# Mutating a minibinder against an opacity protein

A loop phenylalanine of the target, an opacity protein from Pseudomonadota, rests against two helices of a 64-residue minibinder, in a site rich in acidic and aromatic side chains. All structures and binding changes here are computed, not measured.

Target: MSERVIDGPGKLAGAACFCLCLFTTAAAAQDLSLYSGTALQYYTKNDDGPSKSDLNAYLELDYSGAYAGIWAEVTNWEDYNEVDLYLGYRGEAGRLSYDANYYYYIYPDVDDADYGELGLVLDYALTDTFSIGTELYTQPESGNGSAYLTAALAAGDRFGFDVSWGKNDEGFGTYAEWEIGGSYAISDEVSLGLRYYNGEAYDNYFRLELAWNTTLLTR

Starting binder: SKKERYKKLLSLFEKLLKNDPEKLKKLFSKKEIKDLFRAFIRTQKGGLGAQGYLRNFYRFYRRR

In silico complex, binder last:
């Protein structure tokens, strides 16, 4: 069992070559999976506004690391519901895990807010339980982008911890942000999460998460 | 500070988006409104929807 991630490179040429080599190897094994899940998330925002929560669900096909899916989220605040259409290629080469992807974000309740984002996520296993990585994103329409450095630690069979620090450019300037996350596997399919968010553009807050994830079909 | 300026901009944006979208369209171009909306959402949810959620899940629970 190996795998990953989610986000996009700013440059396609190197990722395409790398994916072709690994895809050829994966095609010899040929595995098809159908993944799904749902999560309830709660945000402890620390201003005078109301607490925020959301509920999301997804369905994803994965063929030997090439994947495509749909994800939807409803919120209790300001009608900022979201639908994502996404695809990518993920896998491992030795200690390196990689994911090159494209996400298209749709906001049904807000006119003309949709946009696409290319992502590249790389993670290098320094030990069996500790890894470091980077995440690179760019939005072709706007030229905006972001970059993060990450570290992750698996503690025992059921705990995961991770940190990230990075910078984000949203067209009106850049800002740094960082987060610390922890998760606990209640079972193979159900987990609890707690994540701390802080940055230059907002006051800090926590996110609580109860998530269910399953494999509907595997071949 | 940078934080104070960014928070004020996004707060004004949210207020106009909710209460006076005609004024928002007068003050900002379509591109600027889209950039501001994306920035607002990212500062409220700590990540990009499915990308943020699935990345963390995959890292800890589906990686082989």
């Amino acid at each position: 069992m190996s795998e990953r991630v989610i986000d996009g490179p700013g440059k396609l040429a190197g990722a395409a070559c790398f994916c072709l080599c690994l895809f050829t190897t994966a095609a010899a094994a040929q595995d098809l999976s159908l993944y799904s899940g749902t999560a309830l998330q709660y945000y402890t925002k620390n201003d005078d506004g109301p607490s925020k929560s959301d509920l999301n669900a997804y369905l994803e096909l994965d063929y030997s690391g090439a994947y495509a899916g749909i994800w939807a989220e409803v919120t209790n605040w300001e009608d900022y519901n979201e639908v994502d259409l996404y695809l990518g290629y993920r896998g491992e080469a030795g200690r390196l895990s990689y994911d090159a992807n494209y996400y298209y974000y749709i906001y049904p309740d807000v006119d003309d807010a949709d946009y696409g984002e290319l992502g590249l996520v790389l993670d290098y296993a320094l030990t069996d339980t500790f890894s470091i990585g980077t995440e690179l994103y760019t939005q072709p329409e706007s030229g905006n982008g972001s970059a993060y450095l990450t570290a992750a630690l698996a503690a025992g069979d059921r705990f995961g911890f991770d940190v990230s620090w990075g910078k984000n450019d949203e067209g009106f300037g850049t800002y740094a942000e960082w987060e610390i996350g922890g998760s606990y596997a209640i079972s193979d399919e159900v987990s609890l999460g707690l994540r701390y968010y802080n940055g230059e553009a907002y006051d800090n807050y926590f996110r609580l998460e109860l998530a269910w994830n399953t494999t509907l079909l595997t071949r | 500070s940078k934080k104070e300026r960014y928070k004020k901009l996004l707060s004004l944006f949210e207020k106009l988006l909710k209460n006076d979208p005609e004024k928002l369209k007068k003050l900002f171009s379509k591109k600027e409104i889209k950039d501001l909306f994306r920035a607002f959402i990212r500062t409220q949810k700590g990540g990009l929807g499915a990308q943020g959620y699935l990345r963390n899940f995959y890292r800890f629970y589906r990686r082989r």

Each variant is built on and compared with the incumbent, the best design so far. Mutated residues belong to the binder and their partners to the target.

## L17K/D35N

Is L17K/D35N predicted to outperform the starting binder? Yes, and it becomes the incumbent. In helix 1, Leu17 only grazes Tyr80, whereas lysine forms a salt bridge with Asp79. In helix 3, Asn35 keeps the aspartate's contact with Phe172, hydrogen-bonds to Asn144 and meets Glu170. Adding positive charge and removing negative charge both plausibly suit these acidic loops, though their contributions cannot be separated.

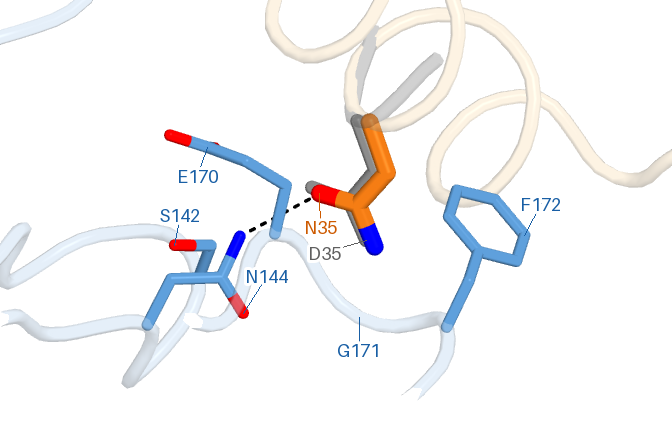
D35N beside Asn144, Glu170 and Phe172, with the old side chain gray, the new one orange and target residues blue. Each close-up shows one of several predicted models, with close polar atoms joined by dashes; the text follows the consensus of the predictions, so the two can differ.

## E14Q/A39T

Is E14Q/A39T a favourable change for predicted binding? It is neutral, so the incumbent stays. Glu14 in helix 1 hardly reaches Asp48, while glutamine hydrogen-bonds to Tyr80. In helix 3, Ala39 rests against Glu170, which threonine only brushes. A small gain and loss may cancel.

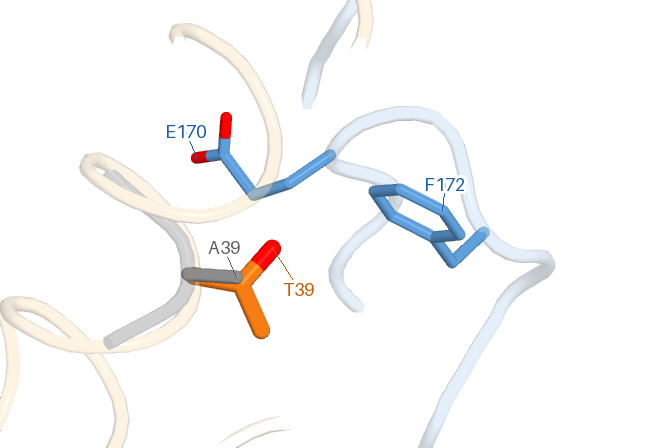
A39T with target Glu170 and Phe172.

## K18T/R42Q

Does K18T/R42Q gain or lose predicted affinity? It loses affinity and is discarded. Neither residue at position 18 in helix 1 has a lasting partner here. Arg42 in helix 3, however, trades salt bridges with Glu117 and Glu170 for a glutamine hydrogen bond to Glu177, the likelier source of the loss.

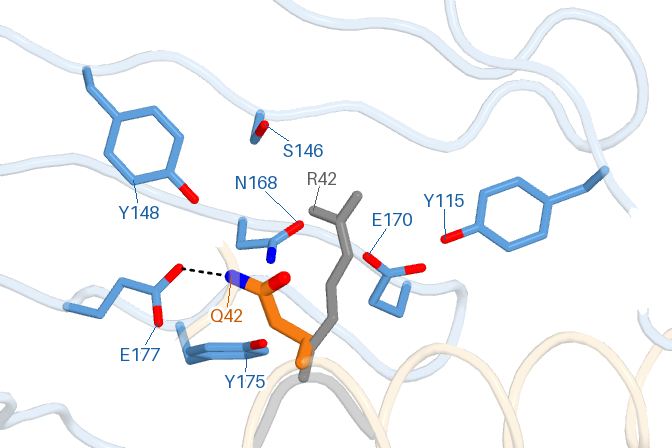
R42Q among target Tyr115, Glu170 and Glu177.

## K7N/K17Y

How does predicted affinity change with K7N/K17Y? It falls, and both helix 1 lysines stay. Asn7 gives up salt bridges with Asp47 and Asp203, and Tyr17 exchanges the Asp79 bridge for contact with Val110. These acidic loops appear to prefer positive partners.

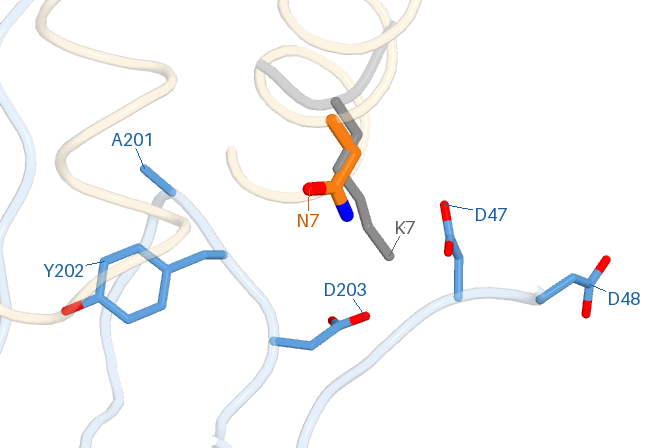
K7N near target Asp47, Asp48 and Asp203.

## R38K/Q51R

Could R38K/Q51R give a tighter modelled hold? Yes, and this variant becomes the incumbent. In helix 4, Arg51 keeps the glutamine's contacts with Tyr103 and Tyr137 and replaces a hydrogen bond to Asn101 with a salt bridge to Glu117. In helix 3, Lys38 retains Tyr115 and Gln139 but lacks the arginine's Glu170 bridge in this model. Arg51 looks the likelier contributor, but is never tested alone.

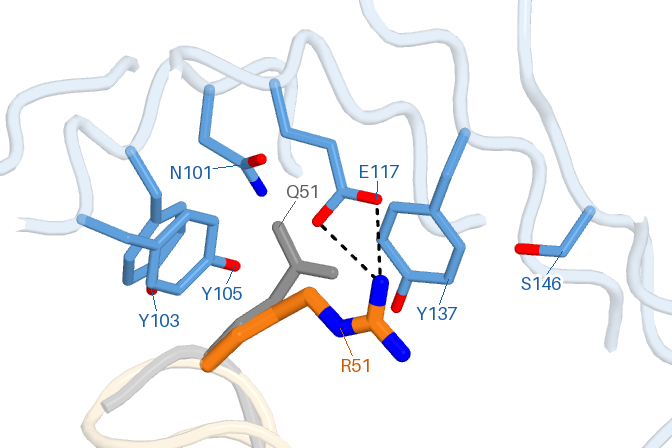
Q51R among target Tyr103, Glu117 and Tyr137.

## L48K/Y58R

Does L48K/Y58R outperform the incumbent in predicted binding? No, it is on par and is not kept. Loop residue 48 leaves Tyr105 to bridge Glu177 and Glu179. In helix 4, Arg58 pairs with Glu60 and Asp99 but sits near the like-charged Arg90, against which the tyrosine rested. Repulsion and lost packing may offset the new bridges.

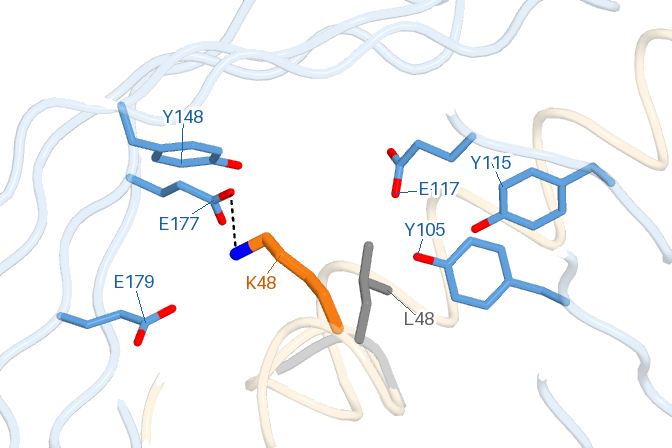
L48K with target Tyr105, Glu177 and Glu179.

## Y6F/N56R

Would Y6F/N56R be favourable in the prediction? It neither helps nor harms, leaving the incumbent in place. Phe6 in helix 1 preserves the tyrosine's packing against Phe172, Tyr175 and Ala201, suggesting that the ring matters more than the hydroxyl. In helix 4, Asn56 makes only faint contacts, while arginine touches Arg195 but brings like charge near both it and Arg207.

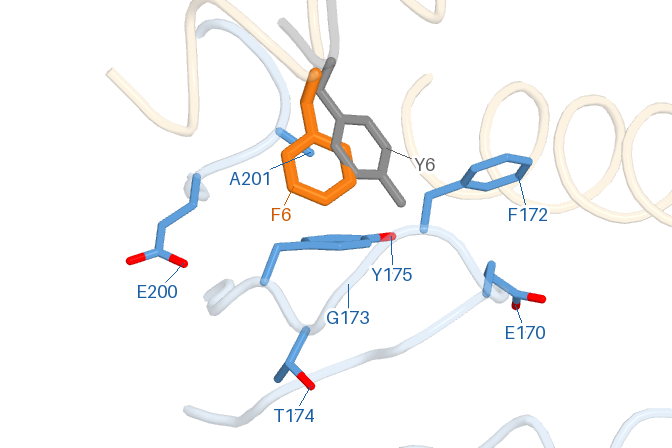
Y6F beside target Phe172, Tyr175 and Ala201.

## L54A/F60I

Is L54A/F60I expected to lose or gain affinity? Neither, and it is set aside. The pose shifts as both helix 4 side chains shrink. Position 54 moves from Tyr58 and Tyr86 to Tyr103, and position 60 leaves the patch around Phe161 for Asn213. Contacts formed in the new pose may compensate.

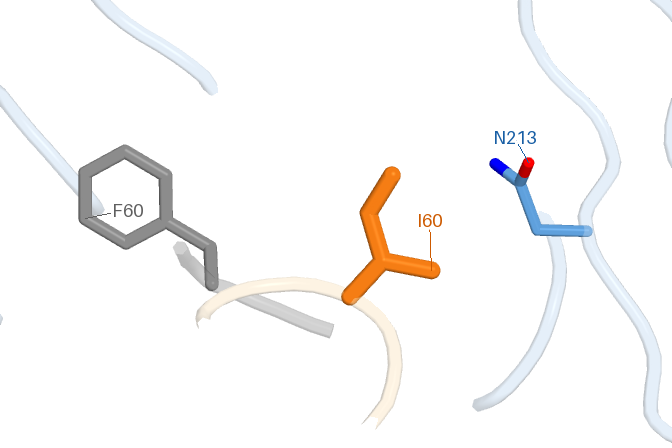
F60I near target Asn213, with the old binder laid onto the new pose.

## E14H

What does E14H do to predicted affinity? Affinity rises, making this the incumbent. Glu14 in helix 1 has no stable partner, whereas histidine lies against Glu78 and hydrogen-bonds to Tyr80. The binder's Lys18 also bridges Glu78. Glutamine reached Tyr80 too, without a net gain alongside A39T, so the ring's packing may add something beyond removing the negative charge.

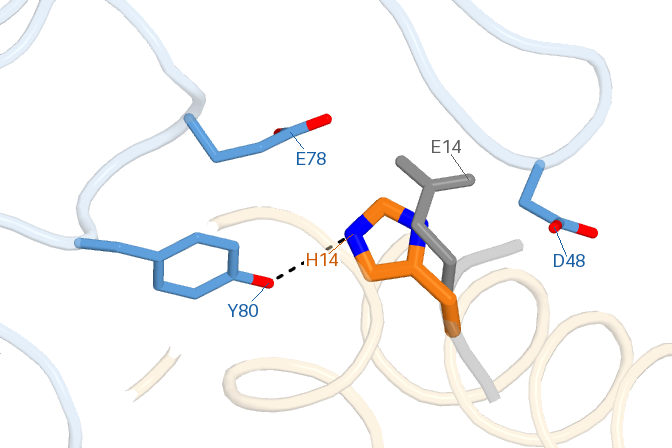
E14H with target Asp48, Glu78 and Tyr80.

## K7D/R42L

Might K7D/R42L tighten the predicted hold? No, the hold is far looser, and the variant is dropped. Asp7 forfeits the lysine's bridges, now to Asp48 and Asp203, and brings negative charge to an acidic region. Leu42 still touches Glu170 but loses the bridges to it and Glu117, along with a hydrogen bond to Tyr115. Both losses probably count.

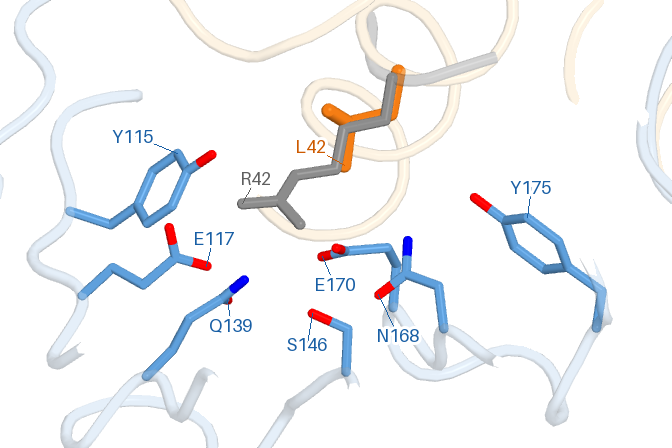
R42L among target Tyr115, Glu117 and Glu170.

## T43S/Q44E

Is T43S/Q44E predicted to outperform the incumbent? No, it underperforms and is discarded. In helix 3, serine lacks the threonine's methyl group and largely loses contact with Tyr202. Glu44 bridges the target's Lys45 and Lys52 but gives up the glutamine's hydrogen bond to the Asp48 backbone. The new bridges apparently do not repay these losses.

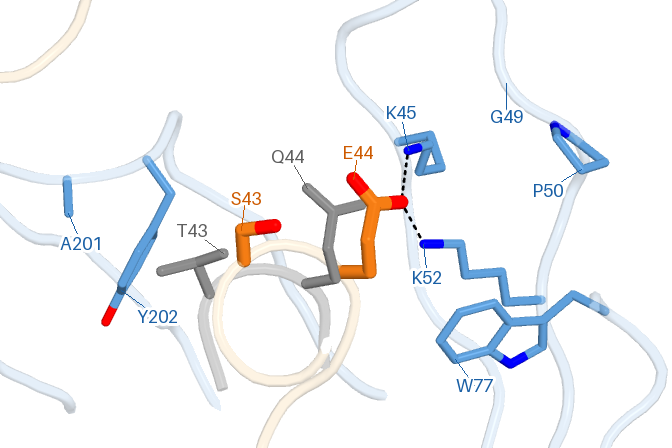
T43S/Q44E near target Lys45, Lys52, Trp77 and Tyr202.

## T43E

Is T43E favourable for modelled binding? No, it is unfavourable, and threonine stays. Glutamate keeps the Tyr202 contact and adds a backbone hydrogen bond to the target's Lys45, so local contacts do not explain the decline. Elsewhere, the binder's Lys3 loses its Asp203 bridge and its Tyr6 loses hydrogen bonds to the Phe172 loop.

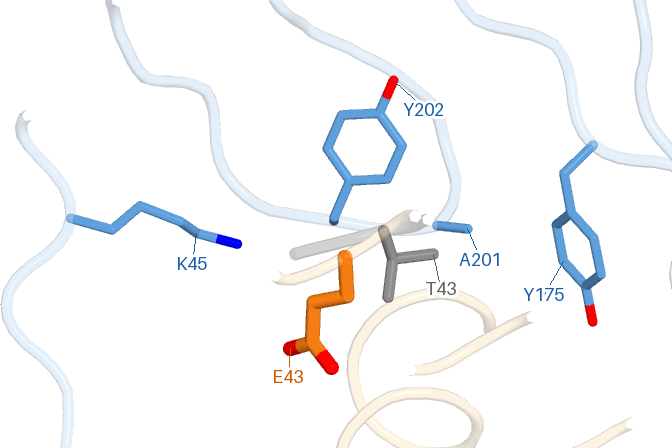
T43E beside target Lys45 and Tyr202.

## F60M

Does predicted affinity go up or down with F60M? Neither, so the incumbent stands. Methionine keeps the phenylalanine's contacts with Gly160, Phe161 and Asp162, exchanging Ala152 and Leu153 for Gly182 and Ser183. This patch seems not to need an aromatic ring.

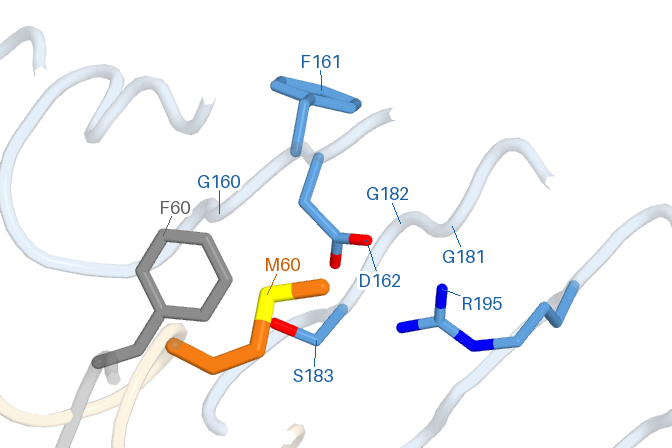
F60M against target Gly160, Phe161, Asp162 and Ser183.

## R59L/F60N

How does predicted affinity respond to R59L/F60N? It holds steady, and neither mutation is kept. Leu59 abandons the arginine's bridges to Glu135 and Asp162, and Asn60 trades the ring's packing for a hydrogen bond to Ser183. This end of helix 4 may contribute little, or a new bridge from the binder's Arg62 to Asp123 may compensate.

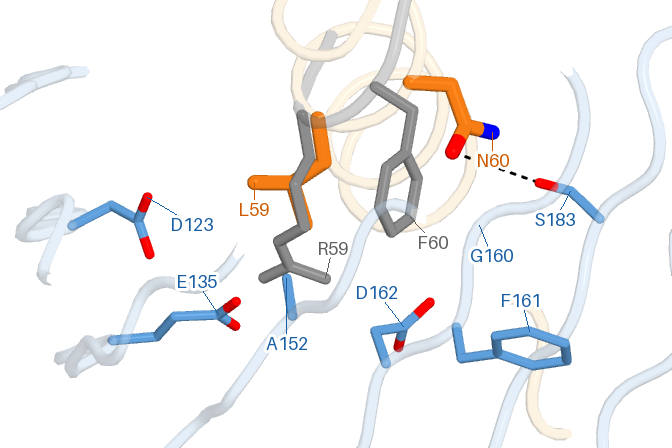
R59L/F60N near target Glu135, Asp162 and Ser183.

## F37H/L48H

Could F37H/L48H strengthen the computed hold? No, it stays similar, and the incumbent remains. His37 in helix 3 keeps the phenylalanine's contacts with Tyr80, Val110 and Ala113, losing Tyr107 but hydrogen-bonding to Tyr80. At position 48, leucine and histidine both merely skim the target. A polar ring appears an adequate substitute at 37.

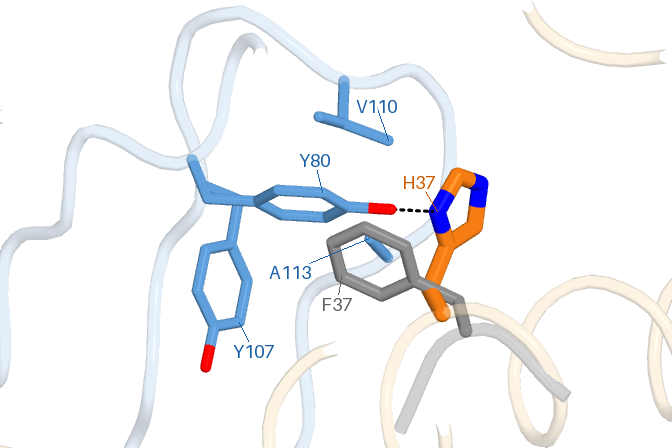
F37H among target Tyr80, Tyr107, Val110 and Ala113.

## K34A/R62Q

Does K34A/R62Q beat the incumbent in the prediction? No, it underperforms and is dropped. Ala34 in helix 3 cannot make the lysine's Glu141 salt bridge or its hydrogen bond to the Asp114 backbone. Gln62 in helix 4 loses the arginine's contacts with the target's Tyr35 and Tyr58. Either loss could be responsible.

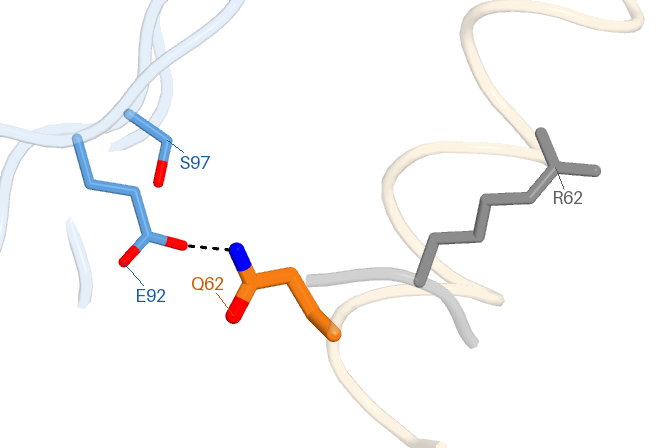
R62Q near target Glu92 and Ser97, with the old binder laid onto the new pose.

## R59H

Is R59H a favourable change in the model? It is neutral and is not adopted. Histidine finds no lasting partner in place of the bridges to Glu135 and Asp162. With nothing else mutated, this suggests that those bridges add little.

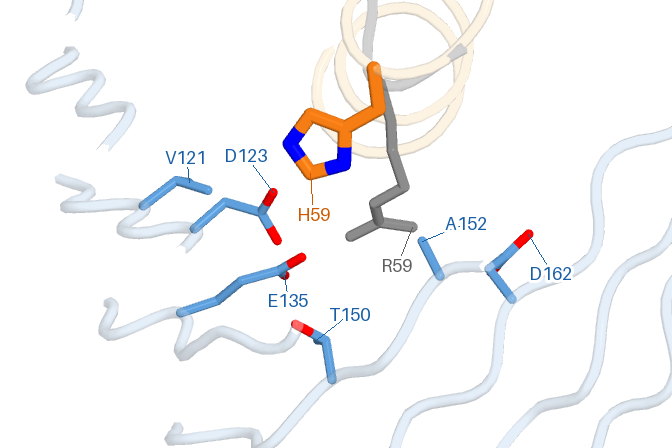
R59H near target Glu135, Ala152 and Asp162.

## What the target wants from a binder

The best design carries E14H/L17K/D35N/R38K/Q51R. It is predicted to bind far better than the start, with a confidently modelled interface.

Final binder: SKKERYKKLLSLFHKLKKNDPEKLKKLFSKKEIKNLFKAFIRTQKGGLGARGYLRNFYRFYRRR

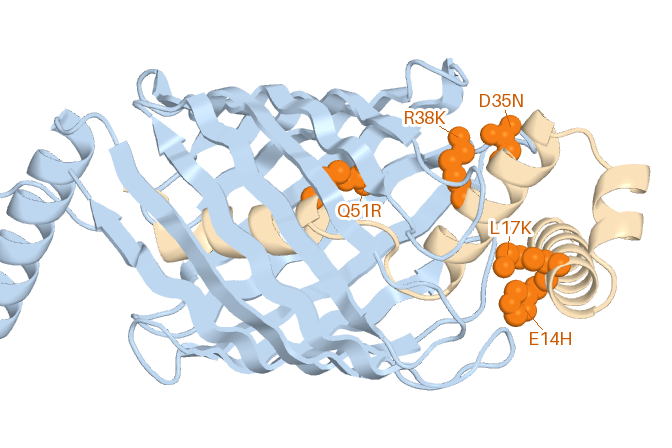
The final complex, with the target pale blue, the binder pale orange and side chains that differ from the start as orange spheres.

The predictions favor positive side chains facing the target's acidic residues. The strongest case is for the binder's Lys7, near Asp48 and Asp203, and Arg42, at Glu117 and Glu170. Its Lys17, Lys34 and Arg51 fit the same pattern, though all this evidence comes from paired mutations.

On the binder, the models also favor histidine at 14 against Glu78 and Tyr80, neutral asparagine at 35, threonine at 43 and glutamine at 44. Rings at 6 and 37 cover the target's Phe172 and Tyr80, with some freedom in ring type. Positions 59 and 60 tolerate varied side chains, and extra salt bridges at 48 and 58 bring no net predicted gain.

The predictions argue against stripping positive charge from binder positions 7 and 42, and against introducing acidic side chains at 7, 43 or 44.